# Designing a minibinder for a DUF6894 protein

The target is a DUF6894 domain-containing protein from Lichenibacterium.

Target sequence: MPRYYFDIYDNENLFQDDYGIELESLYAARDQAIALLPDVARDVLPDGDHHTFKAVVKCRERRVRYVVSLTLDGAWVEPPTYAEGEPAPP

Starting binder sequence: DYYNPNYVWYVYAFVKKKDGSRKLYRFEFYSEKDAEEKRDELKRMAENGELPDDIDDIFVIVISRRLN

This is the structural model for those sequences.
């Protein structure tokens, strides 16, 4: 079976996969990369209003074959008041 | 492999080393119980300061995958 390597970014923090895993196809590797990101996010979030997780799938020759990102972009529609527990404005 | 619909469980350890490098390690199990025990062992070692000397911190997740 082909071997694939999964490098994972937690924002700018790269976790490098030096070991890899044998999977039946590139599509299986893609699906595993996509499935991995929600679980990383569950363990890391909440951590502010903006956060990107990225998975990079590389083949045996270490060429990039697939990239997927999961991005959180949050925003206040109306800023909370001091009475609602937000830190006082500068 | 059509006729073997078993699952595999992966325990992923996201490791930050004291030298600043970051590595992804993977452990493979064919039982959810064994994978959860491994995850809990690693979490306990991290919480209790029992990780190897070259490791600064880890976090650990478990993923299941259906075999073909």
């Amino acid at each position: 079976m082909p071997r694939y390597y999964f490098d994972i970014y937690d924002n700018e923090n790269l976790f490098q996969d030096d070991y890899g895993i044998e999977l039946e196809s590139l599509y299986a590797a893609r699906d595993q990369a996509i499935a991995l990101l929600p679980d990383v996010a569950r363990d890391v979030l909440p951590d502010g209003d903006h956060h990107t997780f990225k998975a990079v799938v590389k083949c045996r020759e270490r060429r990039v074959r697939y990239v997927v990102s999961l991005t959180l972009d949050g925003a206040w529609v109306e800023p909370p008041t001091y009475a609602e527990g937000e830190p006082a404005p500068p | 492999d059509y006729y073997n619909p078993n699952y595999v469980w992966y325990v992923y350890a996201f490791v930050k080393k004291k030298d600043g490098s970051r590595k992804l390690y993977r452990f493979e199990f064919y039982s959810e119980k064994d994978a959860e025990e491994k995850r809990d062992e690693l979490k306990r070692m991290a919480e209790n300061g029992e990780l190897p000397d070259d490791i600064d911190d880890i976090f650990v997740i478990v993923i299941s995958r259906r075999l073909n």

All structures and binding outcomes here are computed predictions, untested by experiment.

## Tyr12Lys

The Tyr12Lys variant is predicted to bind more weakly than the starting binder, which remains our working design. Tyr12, on the binder's first strand, hydrogen-bonds to target Gln32 and rests against Leu36, both helical residues. Lysine yields no reliable binding arrangement, perhaps because a flexible, charged chain covers leucine poorly.

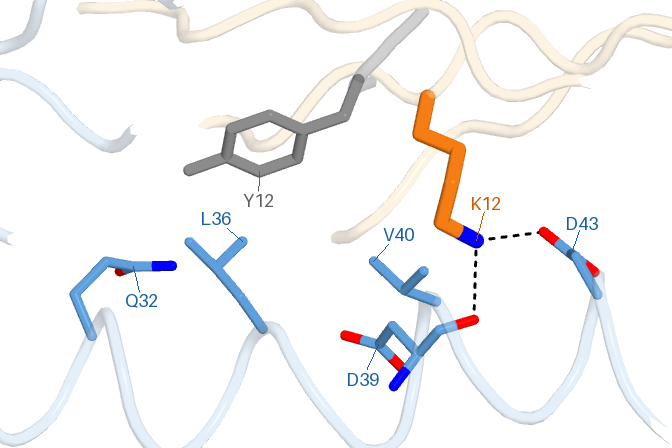
Tyr12Lys, with the old side chain gray, the new one orange, and target residues, including Gln32 and Leu36, blue. The close-ups each come from a single predicted structure, whose polar contacts are dashed; a bond that most other predictions lack is treated as absent in the text.

## Arg22Leu

In the Arg22Leu variant, predicted recognition of the target is poorer than in the working design. Arg22, on the binder's second strand, hydrogen-bonds to target Asn13, lies along Leu14 and Phe15, and pairs backbones with Gln16. Leucine cannot make the side-chain bond, which may explain why the binder's placement becomes uncertain.

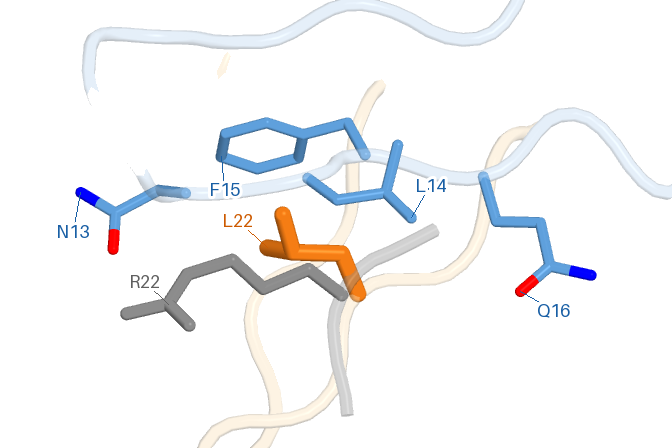
Arg22Leu, overlaid on the earlier pose beside target Asn13 through Gln16.

## Phe14Tyr

With Phe14Tyr, predicted affinity falls. The binder's first-strand Phe14 sits against target Ile8, Phe15 and Val40, whereas the variant finds no convincing fit. Burying a hydroxyl in this nonpolar patch is probably costly.

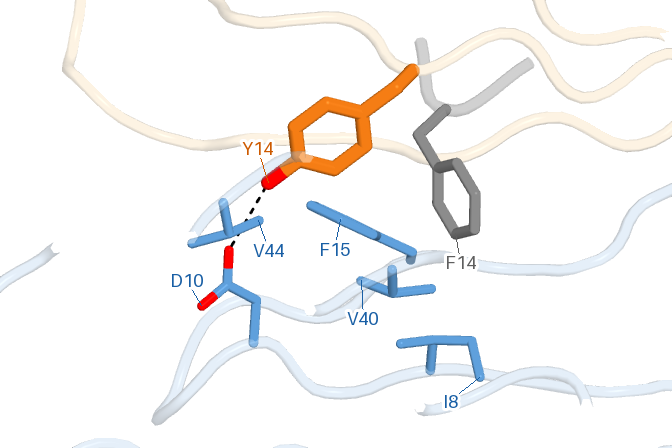
Phe14Tyr among target Ile8, Phe15 and Val40.

## Tyr12Phe

With Tyr12Phe, affinity is expected to decrease. Phenylalanine keeps a ring that could cover target Leu36, yet no dependable complex emerges. This suggests that the tyrosine's hydrogen bond to target Gln32 matters.

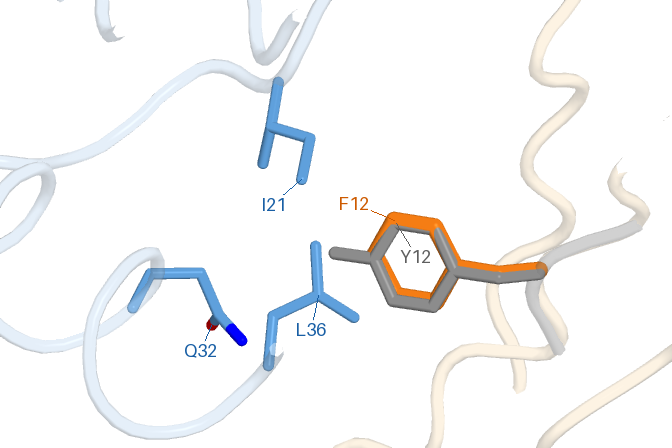
Tyr12Phe near target Ile21, Gln32 and Leu36.

## Ile61Leu

The Ile61Leu variant is modelled as a weaker binder than the working design. Ile61, on the binder's third strand, leans on target Asp39 and Asp43. Leucine leaves the docking unresolved, possibly because it lacks the branching near the backbone that suits strands.

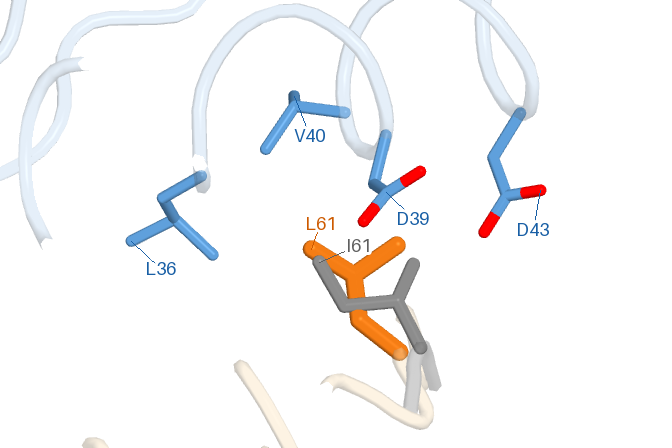
Ile61Leu, overlaid on the earlier pose near target Asp39 and Asp43.

## Val60Ala

In the Val60Ala variant, computed recognition is poorer. The binder's Val60 only grazes target Asp43, so contacts hardly explain why a well-defined complex disappears. Alanine may support the third strand less well.

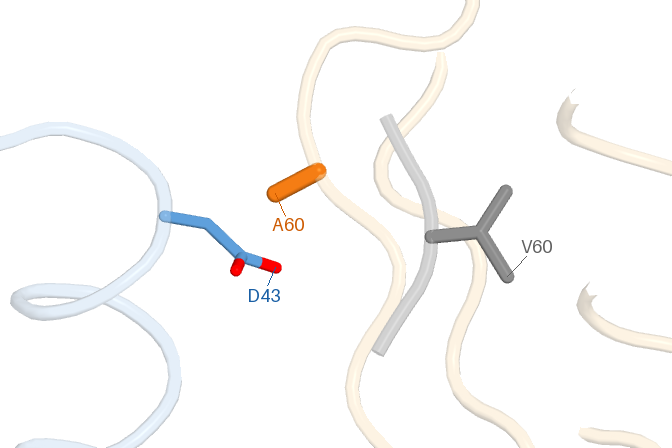
Val60Ala, overlaid on the earlier pose beside target Asp43.

## Tyr12Glu

With Tyr12Glu, modelled affinity drops. The side chain that met target Gln32 and Leu36 gives way to a carboxylate facing an already acidic helix, and the binder has no clear placement. Taken with lysine and phenylalanine, this suggests the site uses both ring and hydroxyl.

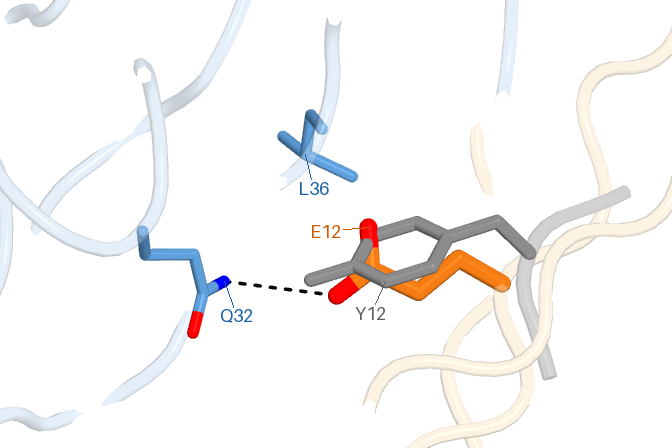
Tyr12Glu beside target Gln32 and Leu36.

## Pro52Glu

Given Pro52Glu, affinity is predicted to decrease. Pro52 lies in a binder loop with no lasting target contact, yet the variant cannot be docked reliably. The cause may be indirect, since proline restrains the backbone.

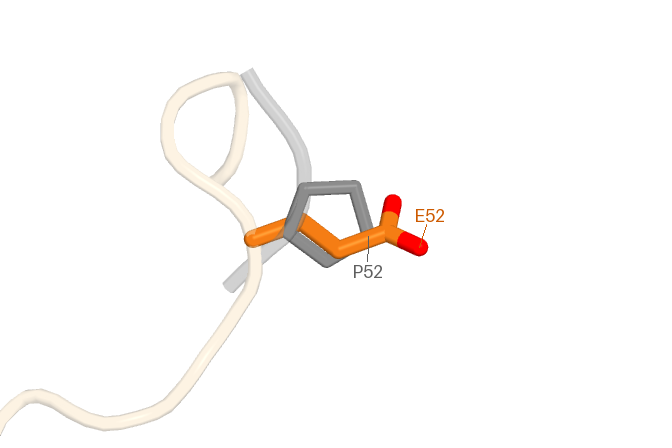
Pro52Glu, with no target residue close enough to draw.

## Tyr10Met

The Tyr10Met variant is predicted to bind about as well as the working design. On the binder's first strand, Tyr10 touches target Ile21 and Gln32, while methionine reaches only Ile21. Nonpolar contact there may be enough, but the working design keeps tyrosine.

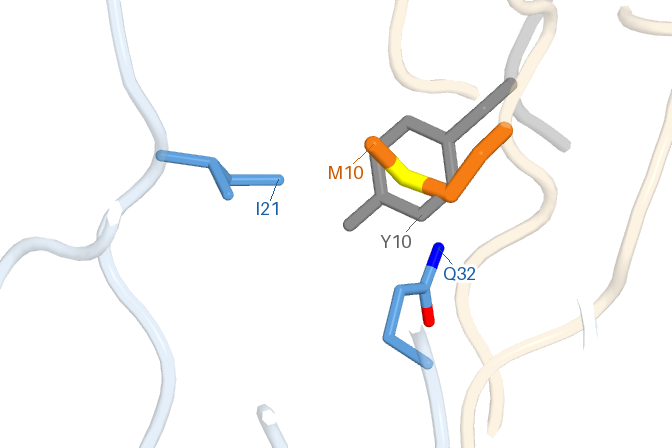
Tyr10Met beside target Ile21 and Gln32.

## Phe14Asn

In the Phe14Asn variant, predicted recognition worsens. A small polar amide replaces the ring that met target Ile8, Phe15 and Val40, and no trustworthy arrangement results. As with tyrosine, polarity seems unwelcome here.

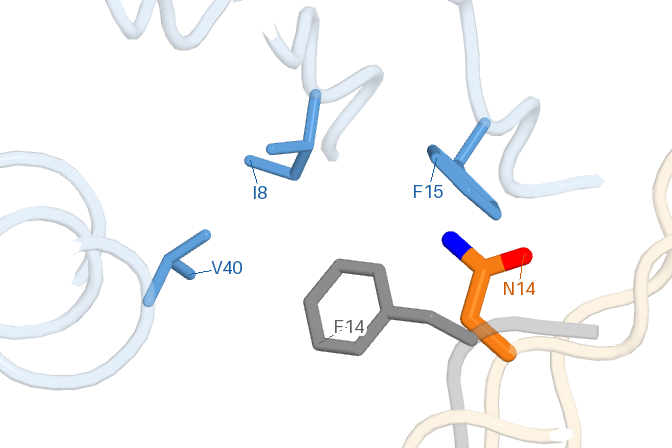
Phe14Asn, overlaid on the earlier pose among target Ile8, Phe15 and Val40.

## Leu24Arg

With Leu24Arg, computed affinity stays roughly where it was. The binder's second-strand Leu24 pairs backbones with target Gln16 and touches Asp17. The variant docks differently, its arginine forming a salt bridge with target Asp39, so similar outcomes can conceal different interfaces. Leucine is retained.

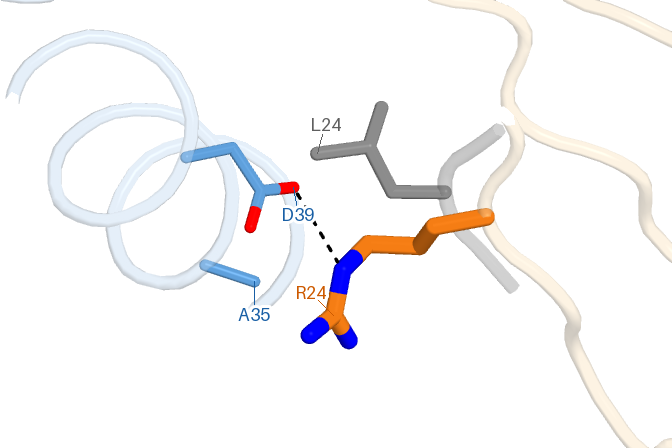
Leu24Arg near target Ala35 and Asp39, with the old binder overlaid on the new pose.

## Arg22Tyr

After Arg22Tyr, affinity is expected to decline. The variant has no settled position on the target. Like leucine, tyrosine probably cannot reproduce arginine's flexible reach along target Leu14 and Phe15 and its bond to Asn13.

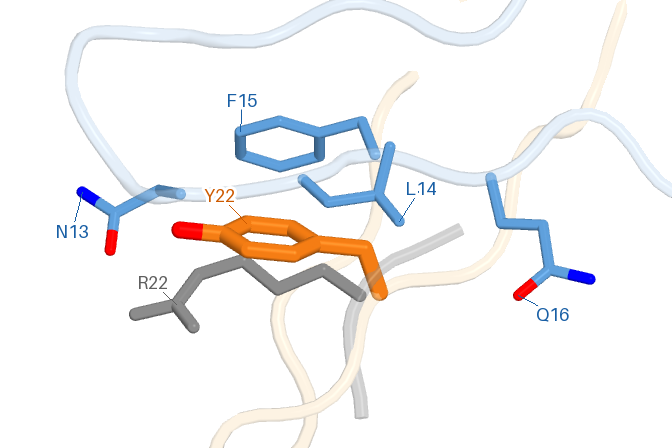
Arg22Tyr, overlaid on the earlier pose beside target Asn13 through Gln16.

## Asn68Gln

The Asn68Gln variant is predicted to be a far stronger binder, and it becomes the working design. The binder's terminal Asn68 hydrogen-bonds to target Glu24, whereas the longer glutamine makes no persistent contact. Elsewhere, binder Phe59 gains contact with target Phe15, and binder Ile61 leaves target Asp43. The third strand may settle differently, but the local contacts do not explain so large a gain.

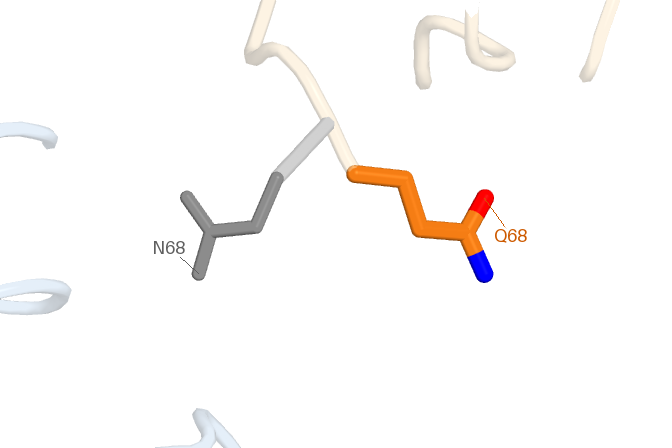
Asn68Gln, with the old binder overlaid on the new pose and no target residue close enough to draw.

## Ser64Phe

In the Ser64Phe variant, modelled recognition is far poorer than in the working design. Ser64, on the binder's third strand, hydrogen-bonds to target Asp39; phenylalanine instead lies against target Gln32 and Ala35. The added bulk apparently cannot repay the lost polar bond.

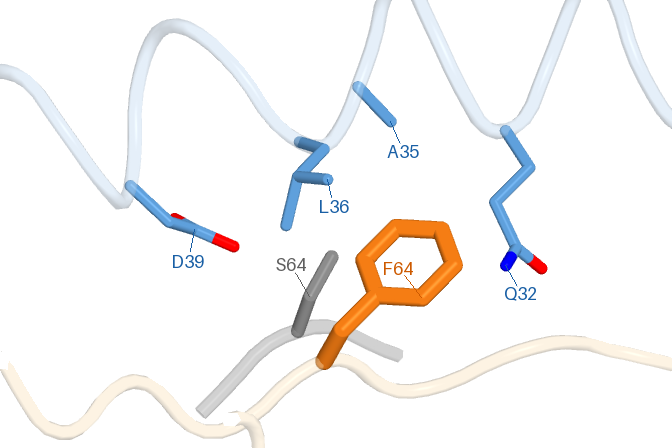
Ser64Phe near target Gln32, Ala35 and Asp39.

## Arg66Ala

With Arg66Ala, predicted affinity rises, and the substitution joins Asn68Gln in the working design. The binder's third-strand Arg66 rests on target Leu23, while alanine merely brushes target Gln32. Removing a long, charged chain from a nonpolar neighbor may help, though no substantial new contact accounts for the gain.

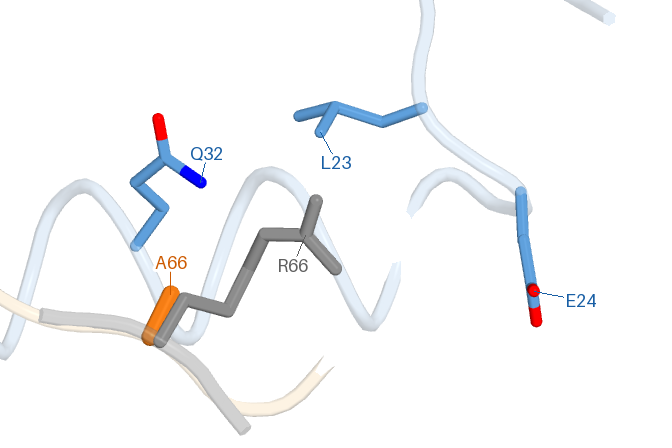
Arg66Ala near target Leu23, Glu24 and Gln32.

## Val15Ala

Given Val15Ala, affinity is expected to decrease sharply. Either residue, on the binder's first strand, only skims target Phe15. However, binder Leu24, Phe59 and Val60 lose contact with target Phe6, Phe15 and Asp43, respectively, while binder Ile61, Ile63 and Arg65 gain contacts. Valine may brace the sheet in a favorable position.

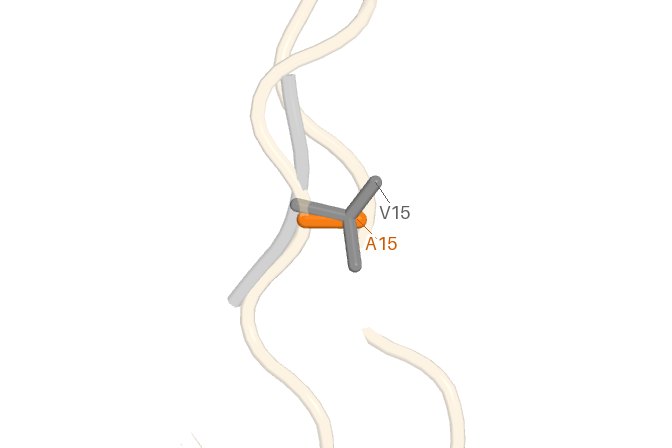
Val15Ala, with no target residue near enough to show.

## Arg26Gln

The Arg26Gln variant is predicted to bind far more weakly than the working design. On the binder's second strand, glutamine preserves the hydrogen bond to target Gly20's backbone and the contact with Ile21, but loses the salt bridge to Asp17. The missing charge is the likeliest cause, although third-strand contacts also rearrange.

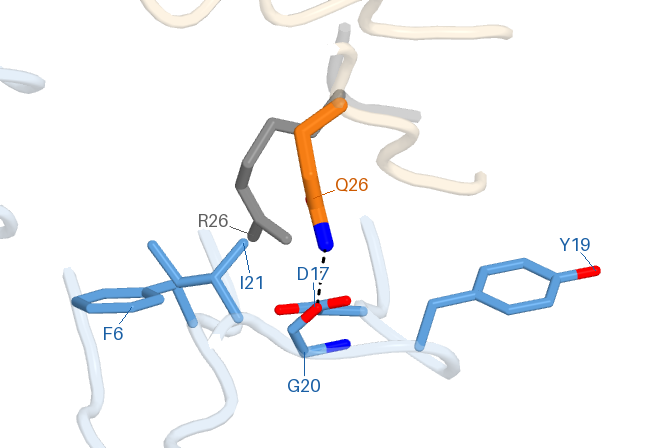
Arg26Gln beside target Asp17, Gly20 and Ile21.

## Phe59Leu

In the Phe59Leu variant, predicted recognition improves, and the substitution is kept. Both residues meet target Phe15 from the binder's third strand, and binder Ser64 now also packs against target Asp39. The smaller nonpolar side chain may let the strand sit more snugly.

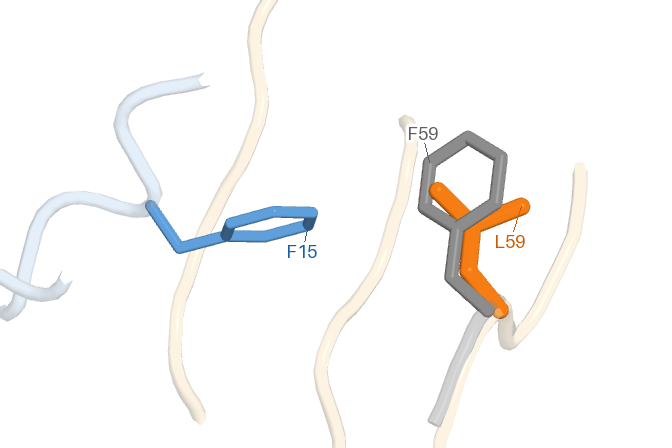
Phe59Leu beside target Phe15.

## What this target wants from a binder

The best design overall combines Phe59Leu, Arg66Ala and Asn68Gln, and is predicted to bind far better than the start, with a confidently modelled interface.

Final binder sequence: DYYNPNYVWYVYAFVKKKDGSRKLYRFEFYSEKDAEEKRDELKRMAENGELPDDIDDILVIVISRALQ

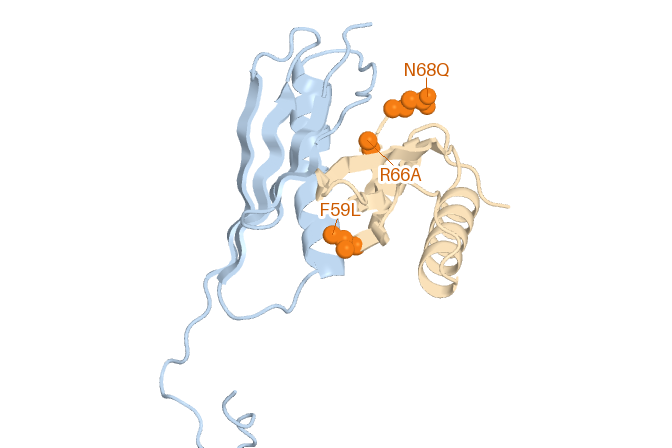
The final complex, with the target pale blue, the binder pale orange, and the substituted side chains as orange spheres.

The predictions favor a binder sheet whose residues 22 and 24 pair with the backbone of target Gln16. Along that strand, they favor arginine at 22 beside target Asn13 and Phe15, and at 26 opposite target Asp17. Binder Lys23, never varied, adds a salt bridge to target Asp18.

On the first strand, the preferred side chains are tyrosine at 12, for target Gln32 and Leu36, and phenylalanine at 14, for target Ile8, Phe15 and Val40. Binder position 10 accepts tyrosine or methionine. On the third strand, the favored design places Leu59 against target Phe15, valines 60 and 62 against the target helix, and a small hydrogen-bonding serine at 64 opposite target Asp39. Alanine at 66 and glutamine at 68 are favored despite little or no contact.

The predictions argue against polarity at binder position 14, losing the ring or hydroxyl at 12, neutralizing 22 or 26, and a bulky ring at 64. They also favor keeping binder Val15, Pro52, Val60 and Ile61, which may shape the surface that meets the target.